Scientist: The target is a tail assembly chaperone from Alphaproteobacteria, possibly just one domain of it, and the binder is a 126-residue nanobody.

The target sequence: MTKEQVTQVATDEFDLTELDAADEDVMVVKRNDGTETGWKWTFAGPGHPKTIEQSNRLARERLRREKEQEQAQVNGKKWKAPDETPNEVLERNVRLVVERLLGWSPIKMNGQDHPFSPENAKALLTDRRKGTLLIQSLEFLGDDAAFTQRSENS

The starting nanobody: QVQLQESGGGLVQAGGSLRLSCAASGNGFRLYIMGWYRQAPGKERELVASIKSLGDTKYADSVKGRFTISRDNAKNTVYLQMNSLKPEDTAVYYCAARNVARLGYRRSGGDAADYWGQGTQVTVSS

In silico complex, binder last:
Amino acid sequence: MTKEQVTQVATDEFDLTELDAADEDVMVVKRNDGTETGWKWTFAGPGHPKTIEQSNRLARERLRREKEQEQAQVNGKKWKAPDETPNEVLERNVRLVVERLLGWSPIKMNGQDHPFSPENAKALLTDRRKGTLLIQSLEFLGDDAAFTQRSENS
Amino acid sequence: QVQLQESGGGLVQAGGSLRLSCAASGNGFRLYIMGWYRQAPGKERELVASIKSLGDTKYADSVKGRFTISRDNAKNTVYLQMNSLKPEDTAVYYCAARNVARLGYRRSGGDAADYWGQGTQVTVSS
């Protein structure tokens, strides 16, 4: 939709889909120094089924944890979060990203095309030598307050 | 768990400068968005500035151009350089941290962060 079409729609022709949350959001991958690389990752946006499924799973896990905390208090015990190894934390965080990652723009690795696949994404995000990929992806996805302005952040 | 300790507050004359520091203890500093909040007497706590691990910043409109947030991931420290201070900047300043893995689903009350420091007083005299 051109800027002129958006302007005309805003003045005279309201369409209910203007209330829709964005289906996809694009992250531009940054280097360690914060400069942009031109490589683009497409994530499931706030209205996307994958995001809704993730949100529901996280909500169920939170409720289960709250019940465990309540039961420990009733039994006079101190509740403790489950112990996780560093690798288990990494796997959990990588899952958060991969669940919402839909694809990426063309890129090369070692001079060869590196196409998007869930397997390739998991490998890159698990690679501790490329730790900035996971961190910036989590920062992007966790910025849902900015996504609250989702359809309106233009 | 992360513990946050502020320093650098104090009394300063209008037009002056202060630099706040916040030392974070605990693991995984790079996994947190760091921020400074302030609360003046009788007012609600407000975001002053925040900084992501790779350096992206946000500022309240009232402090843009005067305050600069920065972070040193190697030292687990975040800073707030406050220049051209005004009496209305008088407040308790709090360091705050938000885990980036907490994907956009929950905040309690007015809290936008997972961990808070104890606060440091900044008083700007006319």

Numbering runs sequentially along each chain, with no antibody scheme. What is the site like?

Colleague: It is mostly helical. The target offers hydrophobic Val89, Leu96, Ile135, Leu138 and Leu141, alongside charged Lys30, Arg62, Glu139 and Asp143. The nanobody's CDR2 starts out on the polar part, while its CDR3 rests Val100 and Leu103 on the hydrophobic part. Every structure and outcome we discuss is computed, not measured.

Scientist: We begin in CDR3 with Ala101→Leu. The alanine only grazes the target's Asn93, Leu96 and Leu138. What happens?

Colleague: The modelled interface improves, making this the running best. The pose shifts, and leucine lies against the target's Val89 while its backbone hydrogen-bonds to Asn93. The binder's Val100 gains Ile135, though its Leu103 loses Leu141. The benefit may come from this reseating as much as from the larger side chain.

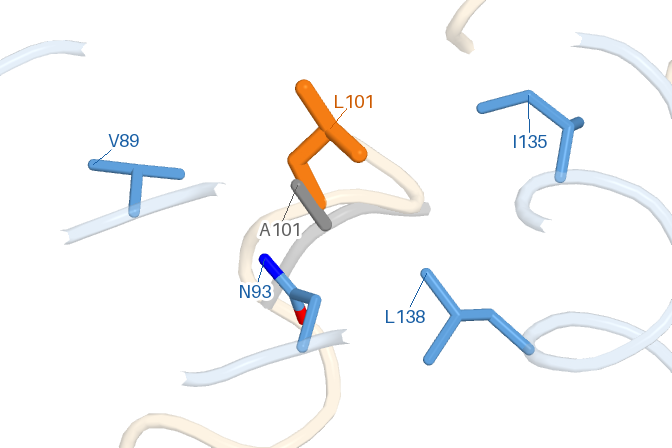
Ala101→Leu near target Val89, Asn93, Ile135 and Leu138, with the old binder laid onto the new pose, the old side chain gray, the new orange and target residues blue. In every panel, a dashed line is a polar contact in that particular model; the text follows the consensus of the predictions, so the two can differ.

Scientist: What about Lys58→Thr/Leu101→Gln? Lys58 has no steady partner, and Leu101 contacts the target's Val89 and Asn93.

Colleague: That scores far below the running best. Gln101 has a backbone hydrogen bond to the target's Arg92 but loses both earlier contacts. A polar amide may suit this greasy spot poorly, though the two substitutions aren't separated.

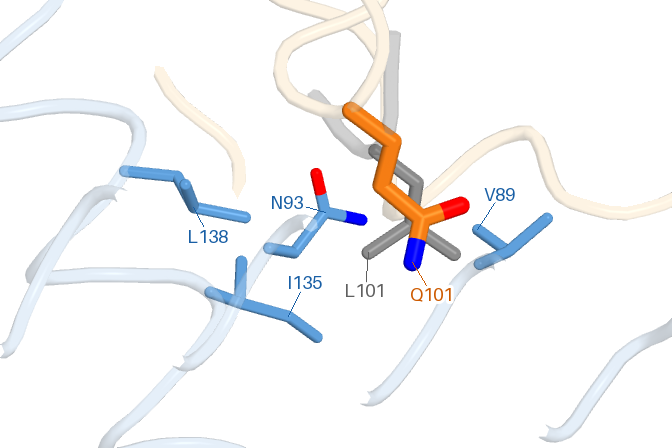
Leu101→Gln with target Val89, Asn93, Ile135 and Leu138.

Scientist: Next is Gly28→Ile/Leu101→Ala/Tyr105→Ser/Gly109→Asp. Neither glycine has a regular contact, Leu101 meets the target's Val89 and Asn93, and Tyr105 leans on its Arg65.

Colleague: The modelled interface deteriorates sharply. No reliable pose emerges, so there are no contacts to interpret. Losing the aromatic ring or the glycines' flexibility could matter, but none can be singled out.

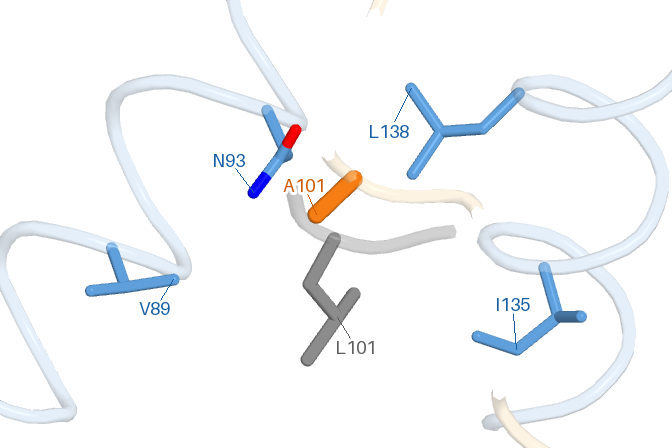
Leu101→Ala, the variant laid onto the earlier design's pose, with target Val89, Asn93, Ile135 and Leu138.

Scientist: And Lys52→Arg in CDR2, where the lysine lies against the target's Glu139?

Colleague: It scores below the running best. Arginine keeps Glu139 and forms a salt bridge with Asp143, but the pose moves and the binder's Leu54 leaves the target's Lys30. The bulkier group may gain its charge pair at a neighbour's expense.

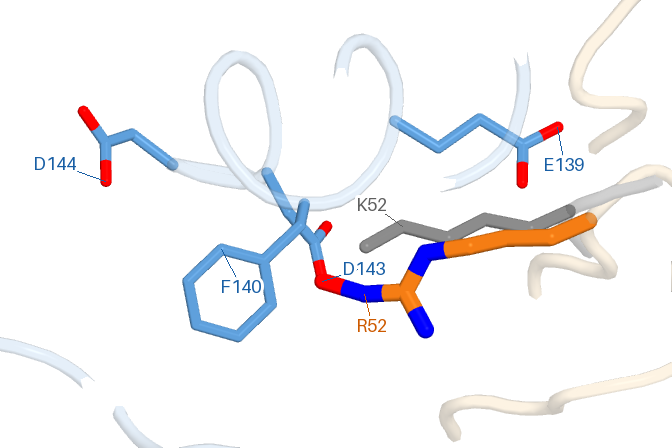
Lys52→Arg with target Glu139, Phe140, Asp143 and Asp144.

Scientist: Ile33 in CDR1 also rests on the target's Glu139. How does Ile33→Arg fare?

Colleague: The modelled interface deteriorates. In a shifted pose, arginine hydrogen-bonds to the backbone of Glu139 and reaches the target's Phe147, without forming a salt bridge. A compact hydrophobic side chain probably fits better against the glutamate's carbon chain.

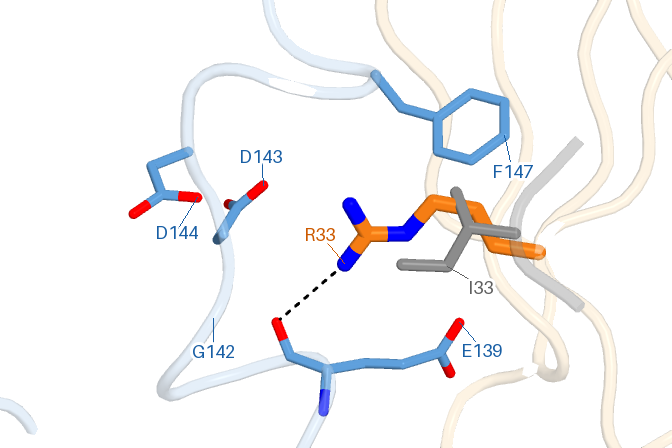
Ile33→Arg with target Glu139, Gly142, Asp143, Asp144 and Phe147.

Scientist: Then Arg102→Leu/Ser108→Pro, at two CDR3 positions with no consistent target contact?

Colleague: This scores above the running best and replaces it. Leu102 still has no partner, and Pro108 only brushes the target's Arg62. However, the pose adjusts: the binder's Tyr105 hydrogen-bonds to Glu84 and Arg92, and its Leu103 reaches Gly142. The effect looks indirect, perhaps through a stiffer loop or less positive charge near the target's arginines.

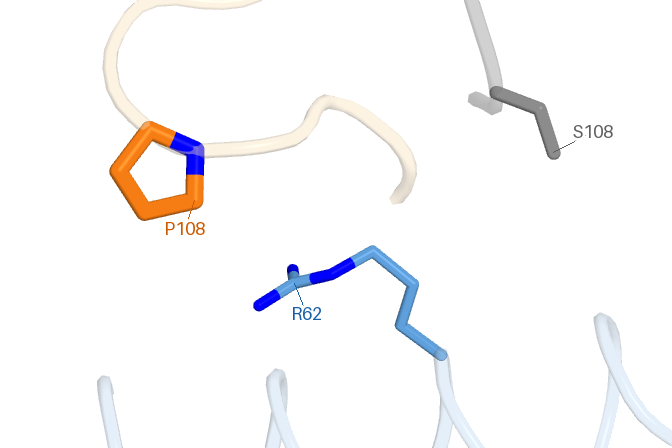
Ser108→Pro near target Arg62, with the old binder laid onto the new pose.

Scientist: Asp56→Trp replaces a residue that forms a salt bridge with the target's Lys30. What follows?

Colleague: It scores about level, so the running best stays. Tryptophan lies against the target's Lys30 and Glu36 and hydrogen-bonds to the Gly34 backbone, while the binder's Leu54 loses Lys30 and Gln136. Gains and losses seem to cancel.

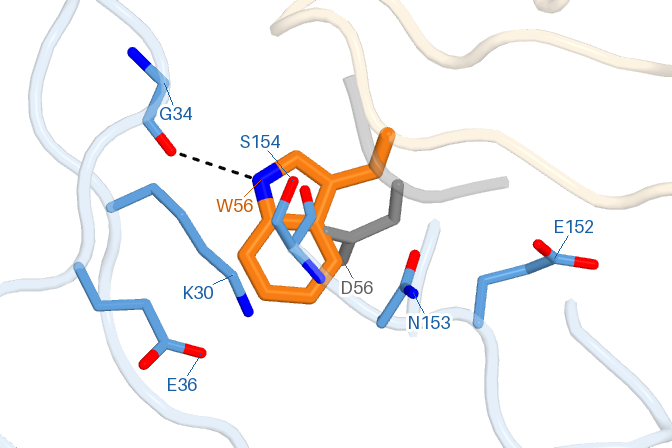
Asp56→Trp with target Lys30, Gly34, Glu36, Glu152, Asn153 and Ser154.

Scientist: What about Leu101→Ala alone? The leucine now touches the target's Val89, and its backbone bonds to Arg92 and Asn93.

Colleague: The modelled interface holds steady, and leucine stays. Alanine gives up Val89 but keeps both backbone bonds. With Leu102 and Pro108 present, the loop apparently no longer needs the larger side chain.

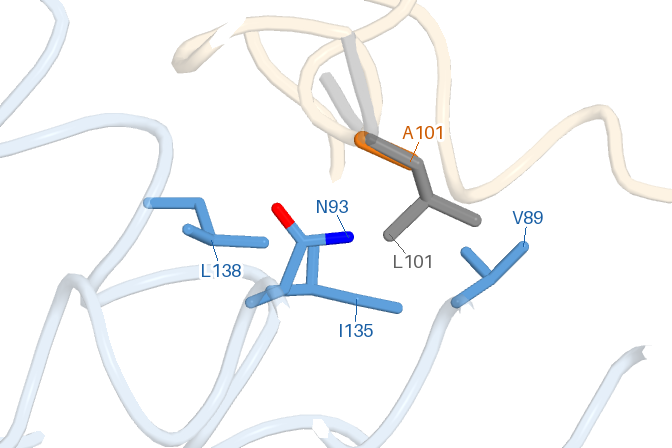
Leu101→Ala with target Val89, Asn93, Ile135 and Leu138.

Scientist: Now Leu31→Tyr/Ile33→Leu/Arg106→Trp/Arg107→Tyr. Leu31 and Ile33 rest on the target's Ile135 and Glu139. Both arginines contact its Arg62, Arg106 through the backbone, and Arg107 also pairs with Glu66.

Colleague: The result is far below the running best. Tyr31 keeps Ile135, but Leu33 and Trp106 have no steady partners, and Tyr107 merely skims Arg62 with no salt bridge. The binder's Leu101 and Leu103 lose Val89 and Leu96. Three new aromatic rings may be too much to accommodate together.

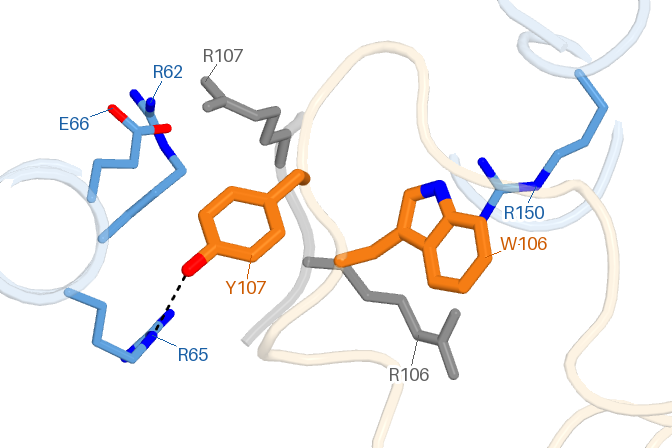
Arg107→Tyr and Arg106→Trp with target Arg62, Arg65, Glu66 and Arg150.

Scientist: And Arg107→Pro/Ala112→Asp? Arg107 pairs with the target's Glu66 while pressing against the like-charged Arg62. Ala112 has no lasting contact.

Colleague: There is no real change, and the pair isn't kept. Proline stays on Arg62, and Asp112 finds no partner. Relief from repulsion may offset the lost salt bridge.

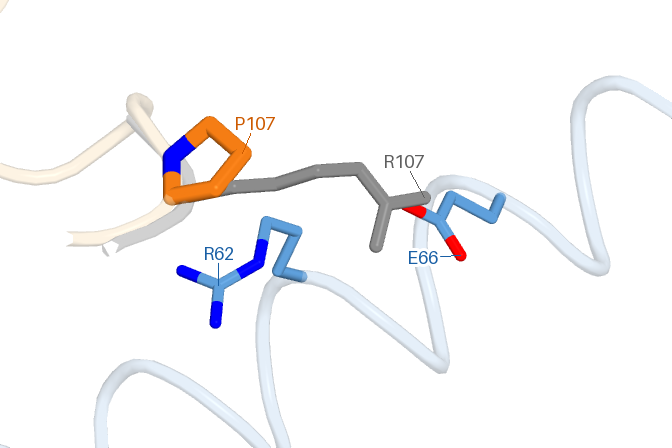
Arg107→Pro with target Arg62 and Glu66.

Scientist: Consider Leu54→Tyr/Leu103→Thr/Pro108→Ile/Gly110→Ser. Leu54 sits on the target's Lys30, Asn32 and Gln136, and Leu103 on Leu96, Leu138, Leu141 and Gly142. Pro108 grazes Arg62, and Gly110 is free.

Colleague: The modelled interface deteriorates greatly. Tyr54 swaps Lys30 for Ile135 and a hydrogen bond to Thr132. Thr103 moves to Val89, Ile108 lands on Leu141, and Ser110 stays free. The backbone bonds to the target's Arg92 and Asn93 pass from binder position 101 to 102. CDR3 seems to have slipped, plausibly for want of Leu103, though that substitution isn't isolated.

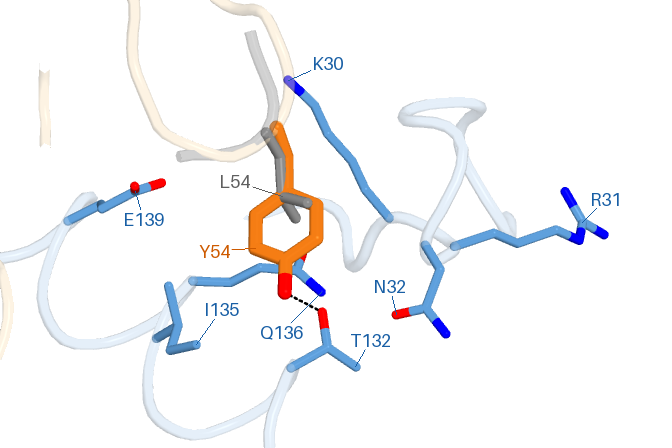
Leu54→Tyr with target Lys30, Arg31, Asn32, Thr132, Ile135, Gln136 and Glu139.

Scientist: What does Leu101→Gly do, given the leucine's contact with the target's Val89 and backbone bonds to Arg92 and Asn93?

Colleague: It scores below the running best. The bonds survive, but the Val89 contact goes and the binder's Leu103 comes off Leu96. Since alanine is tolerated without Val89, glycine's flexibility is the likelier cause.

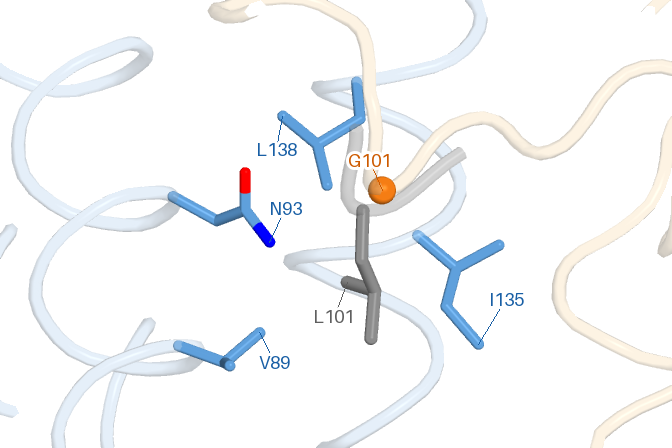
Leu101→Gly with target Val89, Asn93, Ile135 and Leu138.

Scientist: Next, Val100→Leu/Arg107→Pro. Val100 nestles against the target's Ile135, Leu138 and Glu139, and Arg107 meets Arg62 and Glu66.

Colleague: Here the modelled interface deteriorates a great deal. Leu100 retains only Glu139, and Pro107 has no steady contact. The binder's Leu103 loses Leu96 and Gly142, and its Lys58 loses a salt bridge to Asp143. Pro107 was tolerated alongside Asp112, so suspicion falls on leucine being too long for valine's niche.

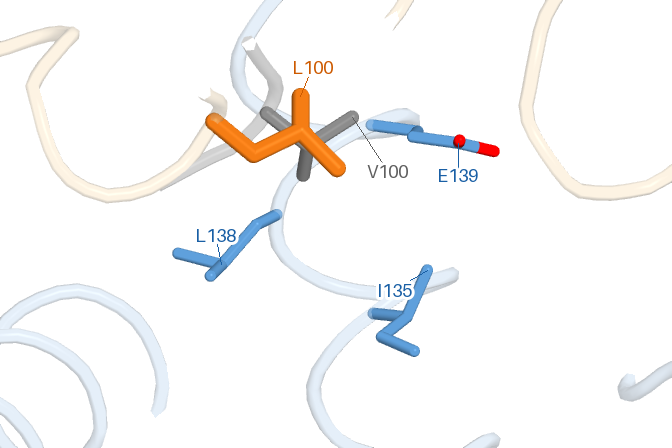
Val100→Leu with target Ile135, Leu138 and Glu139.

Scientist: And Leu101→Val, again replacing the residue that meets the target's Val89, Arg92 and Asn93?

Colleague: It scores on a par with the running best, which stands. Valine preserves all those contacts. Alanine, valine and leucine all seem able to hold the backbone in place.

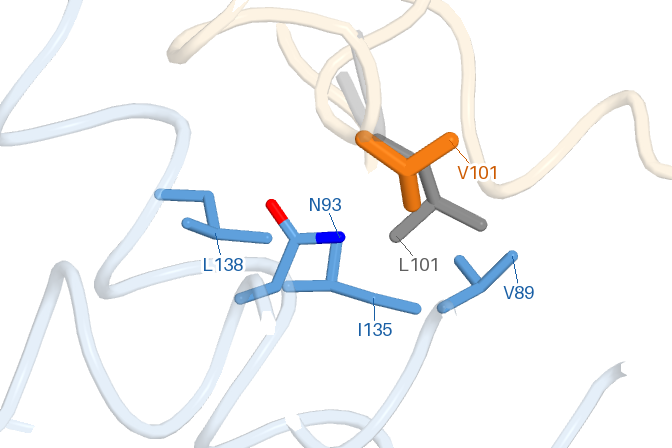
Leu101→Val with target Val89, Asn93, Ile135 and Leu138.

Scientist: Take Leu54→Phe/Val100→Ile/Tyr105→Asn/Arg106→Leu. Leu54 touches the target's Lys30, Asn32 and Gln136, and Val100 its Ile135, Leu138 and Glu139. Tyr105 engages Arg65, Glu84 and Arg92, and Arg106's backbone bonds to Arg62.

Colleague: That scores far below the running best. Phe54 trades Asn32 for Thr132 and Ile135, while Ile100 loses Ile135. Asn105 moves to the target's Leu58 and Arg62, and Leu106 to Arg92. Losing the tyrosine's network and enlarging Val100 are both plausible causes.

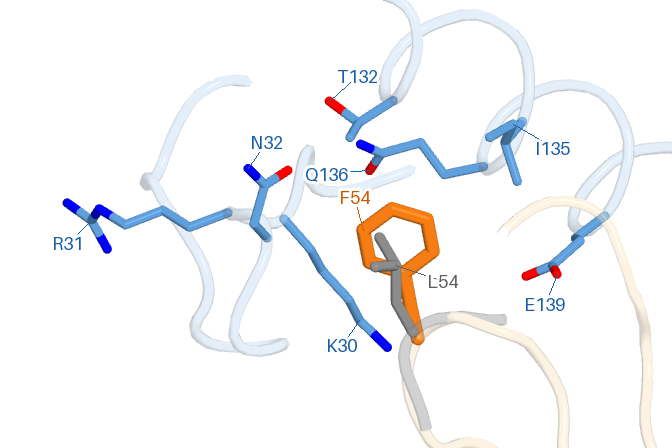
Leu54→Phe with target Lys30, Arg31, Asn32, Thr132, Ile135, Gln136 and Glu139.

Scientist: What about Arg106→Leu by itself, at the residue whose backbone bonds to the target's Arg62?

Colleague: The modelled interface is essentially unchanged, so arginine stays. Leucine settles on the target's Leu58, Ala59 and Arg62. The binder's Tyr105 gains Trp79 and Pro82, but its Leu103 loses Leu96 and Gly142. It looks like an even trade, suggesting this substitution alone doesn't explain the previous step.

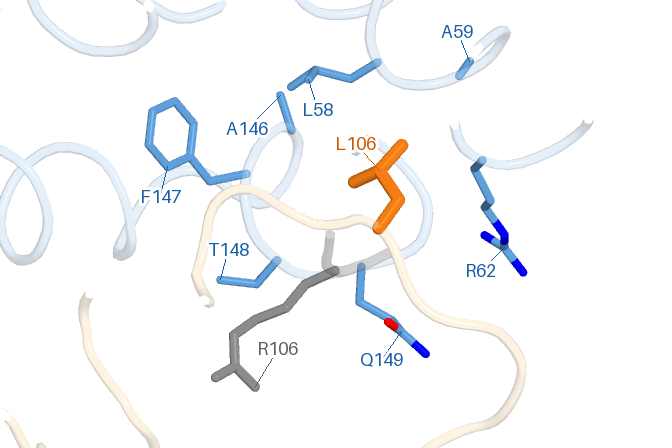
Arg106→Leu with target Leu58, Ala59, Arg62, Ala146, Phe147, Thr148 and Gln149.

Scientist: Then Arg30→Ile/Leu31→Thr/Ile33→Val/Ala112→Asp. Arg30 brushes the target's Ile135, Leu31 rests on it, Ile33 rests on Glu139, and Ala112 is free.

Colleague: The modelled interface improves, and this becomes the running best. The new residues make the same contacts as the old, while the binder's Leu103 loses Gly142 and its Arg106 loses the bond to Arg62. The contacts don't explain the gain. Smaller, beta-branched CDR1 residues may sit more comfortably, but no single substitution can take the credit.

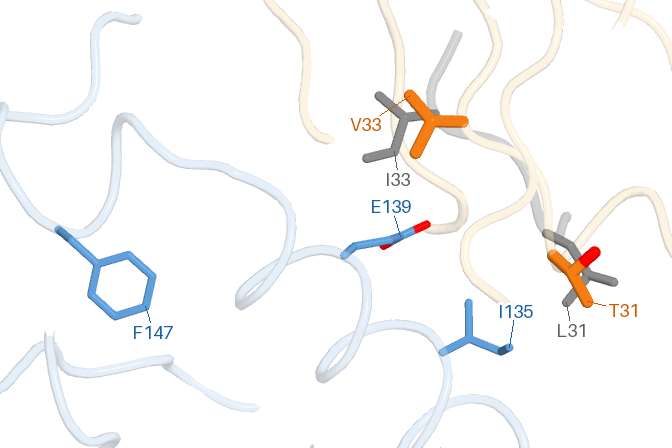
Ile33→Val and Leu31→Thr with target Ile135, Glu139 and Phe147.

Scientist: Which design comes out best overall?

Colleague: That one, which also carries Ala101→Leu and Arg102→Leu/Ser108→Pro. It scores far above the start, and its interface is predicted with confidence.

Its sequence: QVQLQESGGGLVQAGGSLRLSCAASGNGFITYVMGWYRQAPGKERELVASIKSLGDTKYADSVKGRFTISRDNAKNTVYLQMNSLKPEDTAVYYCAARNVLLLGYRRPGGDDADYWGQGTQVTVSS

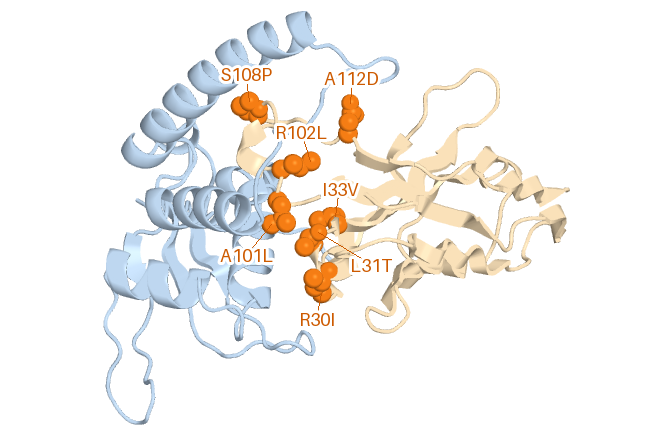
The whole final complex, with the target pale blue, the binder pale orange and side chains that differ from the start as orange spheres.

Scientist: So what does this target want from a binder?

Colleague: The predictions favor a hydrophobic CDR3 core, with Val100 on the target's Ile135, Leu138 and Glu139, and Leu103 on Leu96, Leu138 and Leu141. Position 101 bonds through its backbone to Arg92 and Asn93, and accepts leucine, valine or alanine once Leu102 and Pro108 are present. Tyr105 suits the polar rim, lying against the target's Arg65 and Arg92 and hydrogen-bonding to Glu84 and Arg92.

They also favor compact residues at binder positions 31 and 33, against Ile135 and Glu139. In CDR2, Lys52 and Lys58 pair with the target's Asp143, Ser53 hydrogen-bonds to Glu139, and Leu54 covers Lys30, Asn32 and Gln136. Positions 56, 106 and 107 look more forgiving.

The predictions disfavor arginine at 33 or 52 and glycine at 101. Larger residues at 54 or 100 and small polar ones at 103 or 105 are also suspect, though they appear only in combinations. An added salt bridge or ring seems to help little if it unseats neighbouring contacts.